Biochemist: The target is flavin reductase from Streptomyces: MTVHTDTDAPPLTAEAFRSVFRHHAAGVAVVTAHAGRPAGFTATSLSSVAAAPPTLSFSMSTASSSWPVFREASHVGVHILAESQRDLAATFAAGGPDRFAAPTRWRRGPHGVPVLDGVLAWLVCRVEAAVPAGEHRLIVARALTVEPPSGGRPLLYHDRAYARLSEG

The starting minibinder is: NKKKKTAEYEVTTIEAVKGKDGKIITLTKSMRIKVEADNKEEYEKLFEKADKIADEFLKEAEEELKKELEELLKQ

Predicted complex (target, then binder):
Amino acid sequence: MTVHTDTDAPPLTAEAFRSVFRHHAAGVAVVTAHAGRPAGFTATSLSSVAAAPPTLSFSMSTASSSWPVFREASHVGVHILAESQRDLAATFAAGGPDRFAAPTRWRRGPHGVPVLDGVLAWLVCRVEAAVPAGEHRLIVARALTVEPPSGGRPLLYHDRAYARLSEG
Amino acid sequence: NKKKKTAEYEVTTIEAVKGKDGKIITLTKSMRIKVEADNKEEYEKLFEKADKIADEFLKEAEEELKKELEELLKQ
Repeated sequence: MTVHTDTDAPPLTAEAFRSVFRHHAAGVAVVTAHAGRPAGFTATSLSSVAAAPPTLSFSMSTASSSWPVFREASHVGVHILAESQRDLAATFAAGGPDRFAAPTRWRRGPHGVPVLDGVLAWLVCRVEAAVPAGEHRLIVARALTVEPPSGGRPLLYHDRAYARLSEG
Repeated sequence: NKKKKTAEYEVTTIEAVKGKDGKIITLTKSMRIKVEADNKEEYEKLFEKADKIADEFLKEAEEELKKELEELLKQ
């Protein structure tokens, strides 16, 4: 009788892990917060957790320049980007202090949360948990306010590139 | 001349209440902010000042609108 255990296998490399996830297409979101200053970042980890109560999650690195704001913020804004908003996604993916300068169009909305104009939909959420996952945090939040979708097609991310749905 | 560095954004609070008759009353307060500076250092200082003004506006406006809605509900 032969028994195999997982402890005999070589550790999974970060490269191998990333290679698998290049095949996992994702929607592109921007998450915002305000605590002493506005902050935001582009996320491909947004997930719907439950409809009742309305709950979502996303992850972020604690090495992010935005983490000091998100650590202190009680509320976040979650924005589903339209296919035409590649430049907005790039702005919030890049490092730098100027994400909220022109040409970014935004306002301070419910609970003082920065809300970005022209997105497919946005939610303002109350943060309920920040679960440690190595150097990342999995943020769990309860949606409080929604702006109903205005129609349109989403911005996607696949195989390390922005993408869009085909016509159909 | 050099392009100026700018930010322009609205700061808005909205409060709503449903009256005894089922009708919805909404009250809105808004402020529009424009920051304009000749260079990045000046821009960051002005943006920070404007953001603090926005924080004070939101706090004061939320308190005022809630009081106004509470008075409307008593009537």

Structural biologist: Every structure and binding effect here is computed, and none is measured.

Biochemist: The first candidate has E10Q, F47E and L58T. Binder E10 makes a backbone hydrogen bond with target R108, F47 rests against target P38 and W106, and L58 against R108. Is it predicted to be stronger, weaker or unchanged?

Structural biologist: Much weaker, with no reliable placement on the target. Burying a charge against proline and tryptophan is a plausible cause, though the swaps aren't separated.

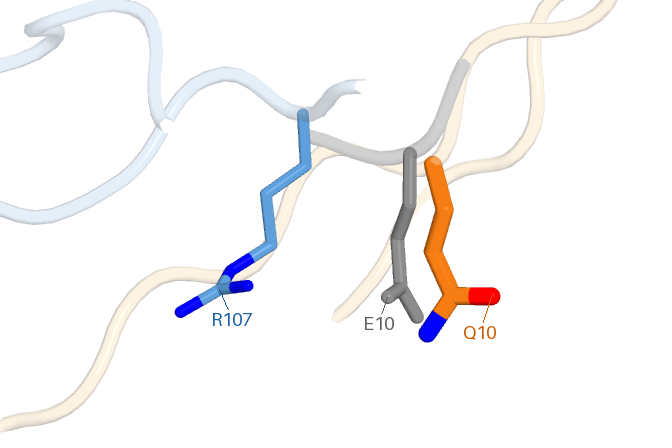
E10Q near target R107, overlaid on the earlier pose, with the old side chain gray, the new one orange and target residues blue. Throughout, dashed lines are the polar contacts of just the one model drawn; the description keeps to bonds found in a majority of the models.

Biochemist: Strand residue Y9 lies against target W106 and R108, helix residue Y43 against target A101, and L58 against R108. Would Y9M, Y43D and L58V strengthen predicted binding?

Structural biologist: No, it would weaken sharply, and the pose becomes uncertain. Losing both aromatic rings may remove too much packing surface.

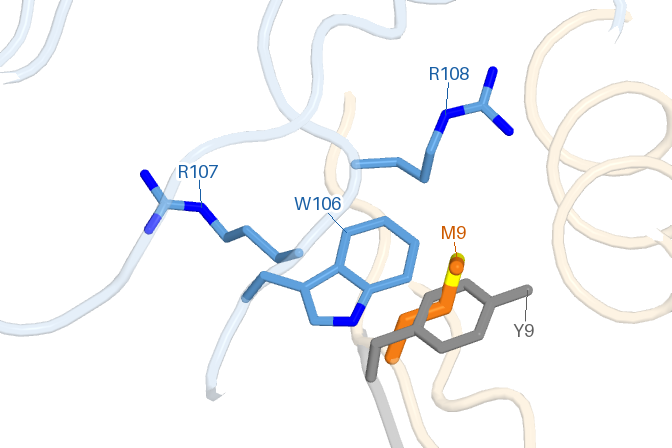
Y9M overlaid on the earlier pose, near target W106, R107 and R108.

Biochemist: I'm curious whether E8S, T12V and D51Y hold the target more firmly. E8 grazes target W106, T12 pairs with R108's backbone, and helix residue D51 hydrogen-bonds to target H34 and forms a salt bridge with R108.

Structural biologist: Far less firmly in the prediction, with no dependable pose. I suspect D51Y, since tyrosine is bulky and cannot replace that salt bridge.

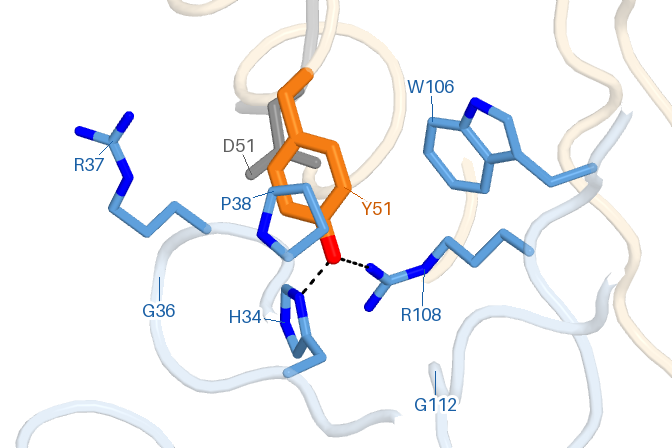
D51Y with target H34, W106 and R108.

Biochemist: A16K and V17A alter strand positions with no steady target contact. Gain, loss or no change?

Structural biologist: A predicted gain, making this the working design. Neither new residue contacts the target steadily, so contacts don't explain it.

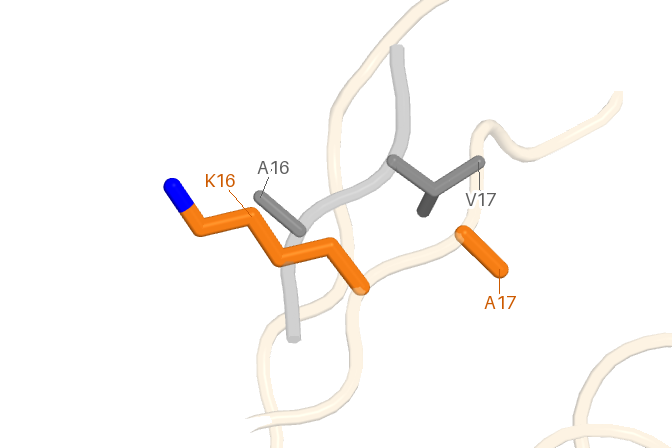
A16K and V17A, with no target residue close enough to draw.

Biochemist: Explain what T12E, I24E and E44R do. T12 has its backbone bond to target R108, I24 on the second strand has no steady contact, and helix residue E44 touches target P97.

Structural biologist: They enhance predicted binding and carry forward. E12 keeps the backbone bond and adds a salt bridge with target R107, a likely contributor. E24 and R44 make no steady contact, and binder K40 leaves P97. Removing E44 may also ease repulsion from target D98.

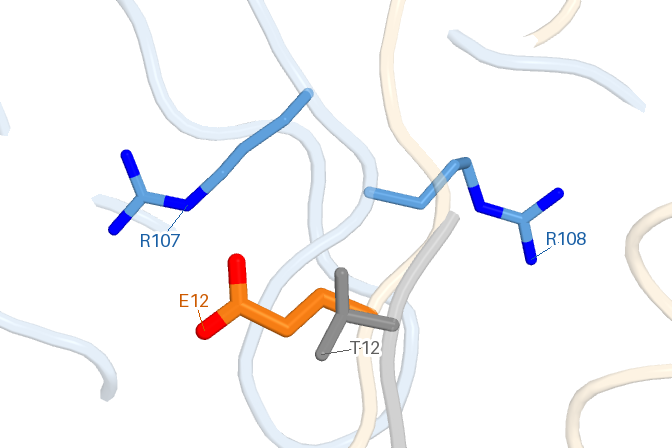
T12E beside target R107 and R108.

Biochemist: K5 forms a salt bridge with target D98, V11 touches target R108, and Y43 lies against D98 and A101. Do K5F, V11Y and Y43L make a stronger, weaker or unchanged binder?

Structural biologist: A far weaker one is predicted, with no clear docking position. Phenylalanine forfeits the charge pair, and tyrosine may crowd R108.

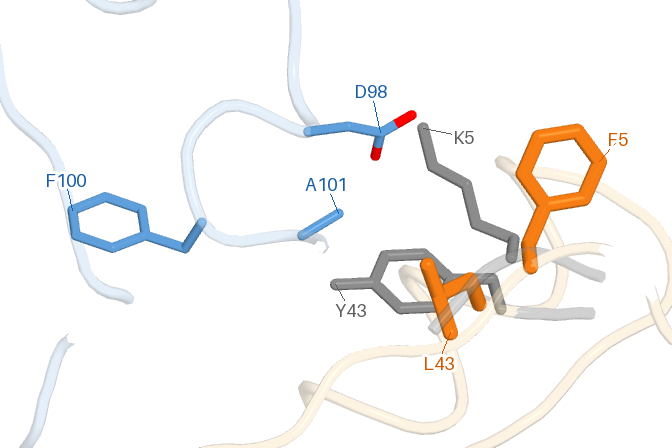
Y43L and K5F overlaid on the earlier pose, near target D98, F100 and A101.

Biochemist: Both V11 and helix residue D55 meet target R108, the latter through a salt bridge. Would V11E with D55T bind more strongly?

Structural biologist: No, computed binding drops steeply and the placement is unresolved. Moving the acid onto the strand apparently cannot replace a nonpolar contact and a well-placed charge.

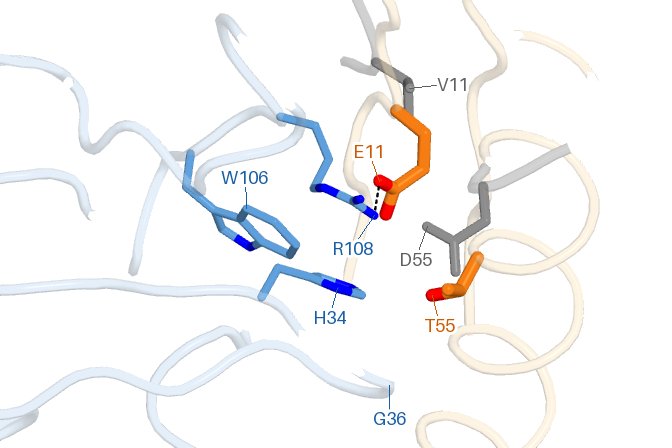
V11E and D55T with target H34, W106 and R108.

Biochemist: T6 pairs with the backbone of target A102, and helix residue A54 brushes target R108. Do T6D and A54V give a firmer hold than the working design?

Structural biologist: A much looser one, as modelled. Yet D6 keeps the backbone bond and V54 makes fuller contact with R108, so the contacts leave this unexplained. Aspartate's poor fit to strands is one possibility.

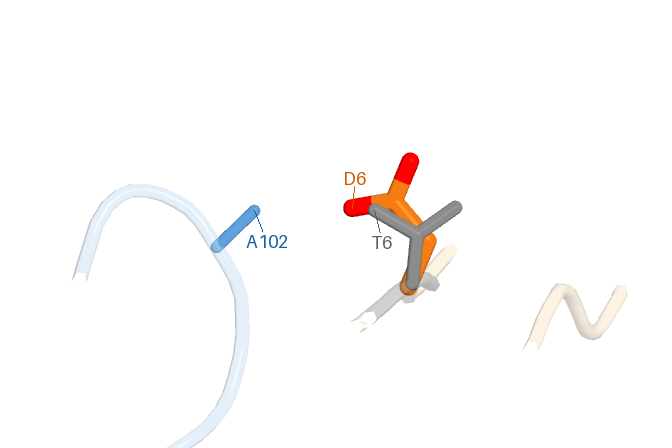
T6D beside target A102.

Biochemist: K5E and E12A replace the residues that bridge to target D98 and R107. Gain, loss or no change?

Structural biologist: A predicted loss. E5 has no steady contact, and A12 only skims target R108 and G109, without the backbone bond. Binder K40 picks up a salt bridge to D98, apparently too little to compensate.

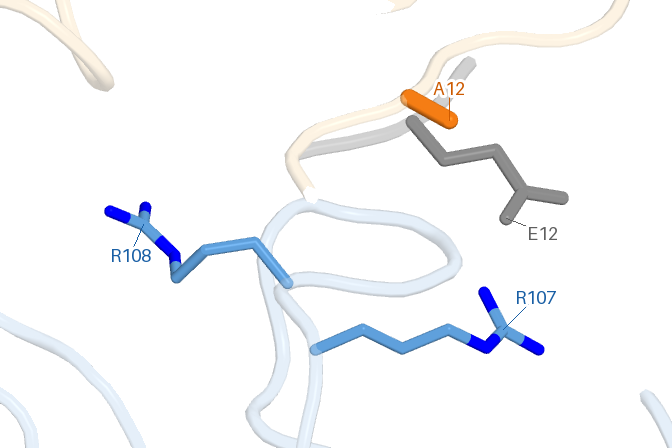
E12A beside target R107 and R108.

Biochemist: What do A7Y, K40Y and L58F do? A7 lightly touches target F100, A101 and A102, K40 grazes D98, and L58 rests on R108.

Structural biologist: They badly impair predicted binding, leaving no trustworthy pose. The added rings may not fit, particularly at position 7, close to the paired backbones.

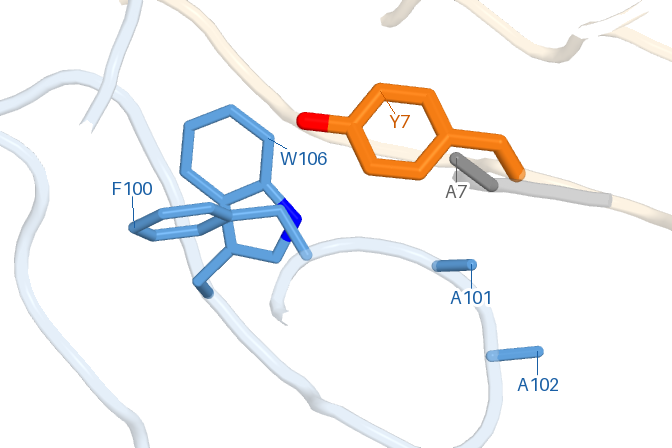
A7Y overlaid on the earlier pose, near target F100, A101, A102 and W106.

Biochemist: Take A7V, E10K and E12Q. A7 makes those light contacts, E10 and E12 pair with target R108's backbone, and E12 also bridges to R107. Stronger, weaker or unchanged?

Structural biologist: Weaker, by prediction. V7 now meets target A101 and W106, K10 lies along R107, and both backbone bonds survive. Neutral Q12 loses the salt bridge, which may outweigh the added packing.

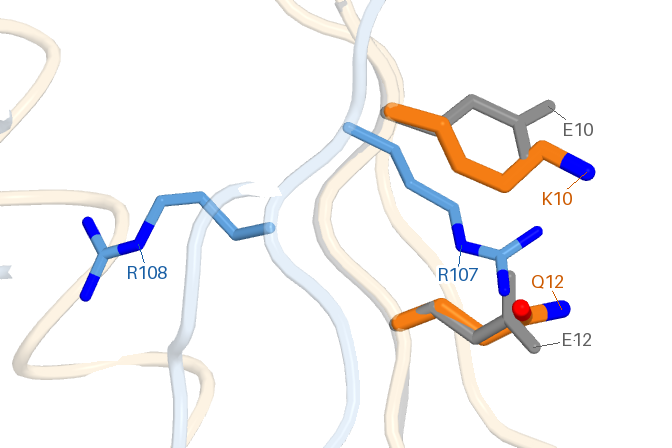
E12Q and E10K beside target R107 and R108.

Biochemist: E10, D51 and L58 all contact target R108, and D51 also bonds to H34. Would E10I, D51L and L58I strengthen binding?

Structural biologist: No, it is expected to weaken greatly, with no settled pose. Leucine can make neither of D51's polar interactions, which may be the main cost.

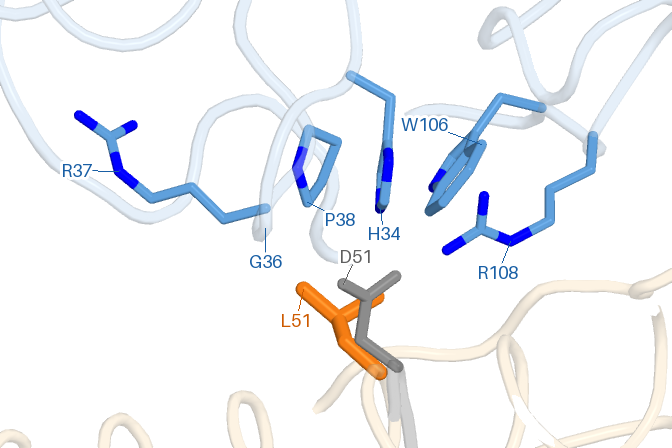
D51L with target H34, W106 and R108.

Biochemist: I wonder whether Y9N and V11D hold more firmly. Y9 covers target W106 and R108, and V11 adjoins R108.

Structural biologist: Far less firmly, the prediction says, and the pose is in doubt. Both replacements are small, polar and poor strand formers, so packing and strand shape could suffer together.

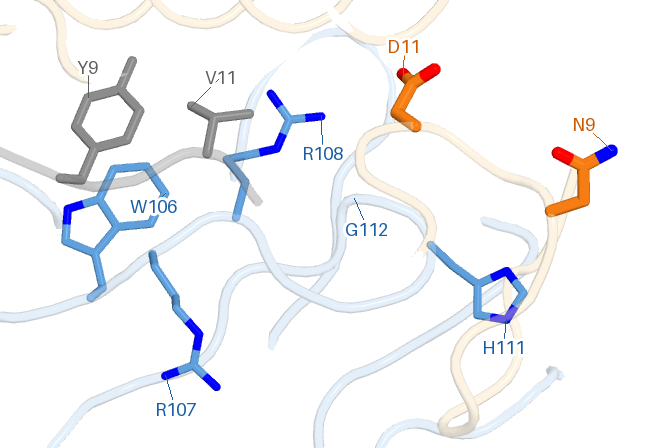
Y9N and V11D overlaid on the earlier pose, near target W106, R107 and R108.

Biochemist: Gain, loss or no change from A7V, Y9I and D51E? A7 sits lightly by target A101, Y9 against W106 and R108, and D51 between H34 and R108.

Structural biologist: A large predicted loss, without a credible pose. A7V appeared earlier in a candidate that still docked, so I suspect the missing ring or glutamate's extra length.

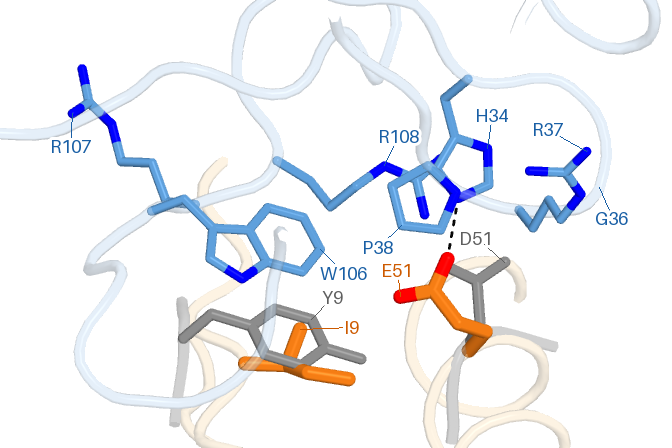
D51E and Y9I with target H34, W106 and R108.

Biochemist: Explain the effect of K3N, E10K and T13A. Loop residue K3 and strand residue T13 have no steady contact, while E10 pairs with target R108's backbone.

Structural biologist: They enhance predicted binding, and this becomes the working design. K10 keeps the backbone bond, and N3 and A13 add no steady contact, so the cause is unclear. It does suggest that E10K was not the main problem in the earlier candidate carrying it.

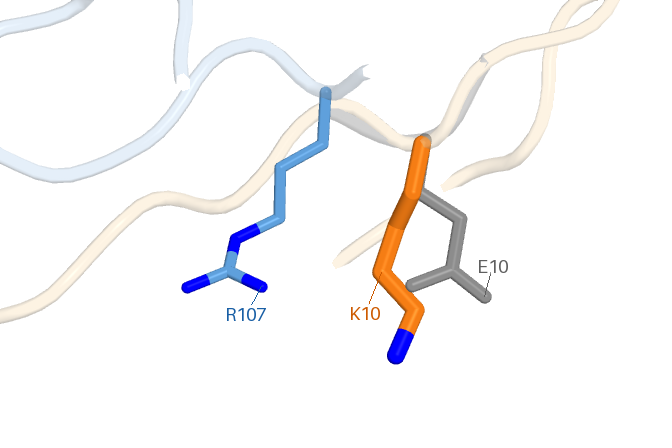
E10K beside target R107.

Biochemist: E12 bridges to target R107 and pairs with R108's backbone, K40 skims D98, and A54 skims R108. With E12Q, K40E and A54L, is binding stronger, weaker or unchanged?

Structural biologist: Much weaker as computed, with no convincing placement. The R107 charge pair is removed, E40 may repel D98, and L54 may crowd R108.

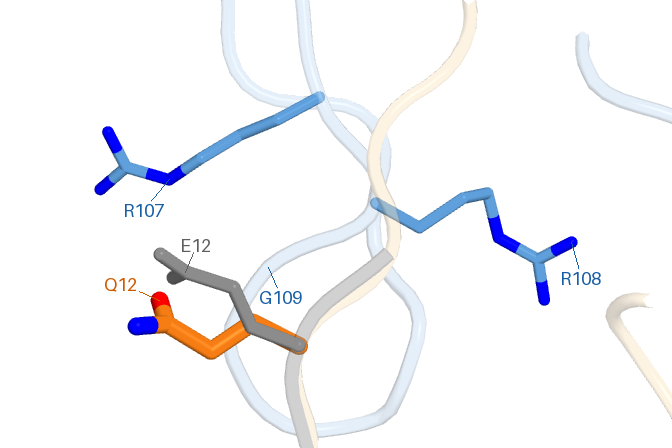
E12Q overlaid on the earlier pose, near target R107, R108 and G109.

Biochemist: Which design comes out best?

Structural biologist: The working design, carrying K3N, E10K, T12E, T13A, A16K, V17A, I24E and E44R: NKNKKTAEYKVEAIEKAKGKDGKEITLTKSMRIKVEADNKEEYRKLFEKADKIADEFLKEAEEELKKELEELLKQ

It is predicted to bind far better than the start, and its modelled interface is well defined. Here binder R44 touches target P97 and bridges to D98, while I14 rests against target P110.

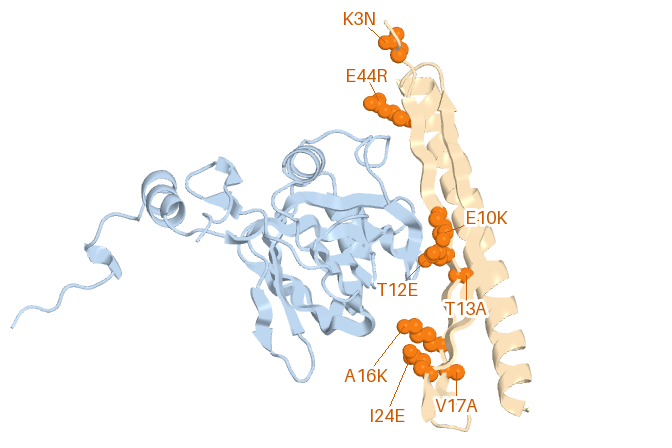
The final complex, target pale blue and binder pale orange, with side chains that differ from the start as orange spheres.

Biochemist: What does this target want from a binder?

Structural biologist: The predictions favor a strand whose backbone pairs with target A102 through position 6, and with R108 through positions 10 and 12. Target R108 is the hub, with binder Y9 and V11 against it and the acids D51 and D55 balancing its charge. D51 also bonds to target H34.

They favor aromatic rings at binder positions 9 and 47 for target W106, and at 43 for A101. Charges should complement the target: glutamate at 12 for R107, and positive residues at 5 and 44 for D98.

Candidates that remove those rings or salt bridges, put acids at 6 or 11, or enlarge A7 or A54 all fare worse in the predictions, so those changes look best avoided. Since the swaps come in groups, each single-position preference remains an inference.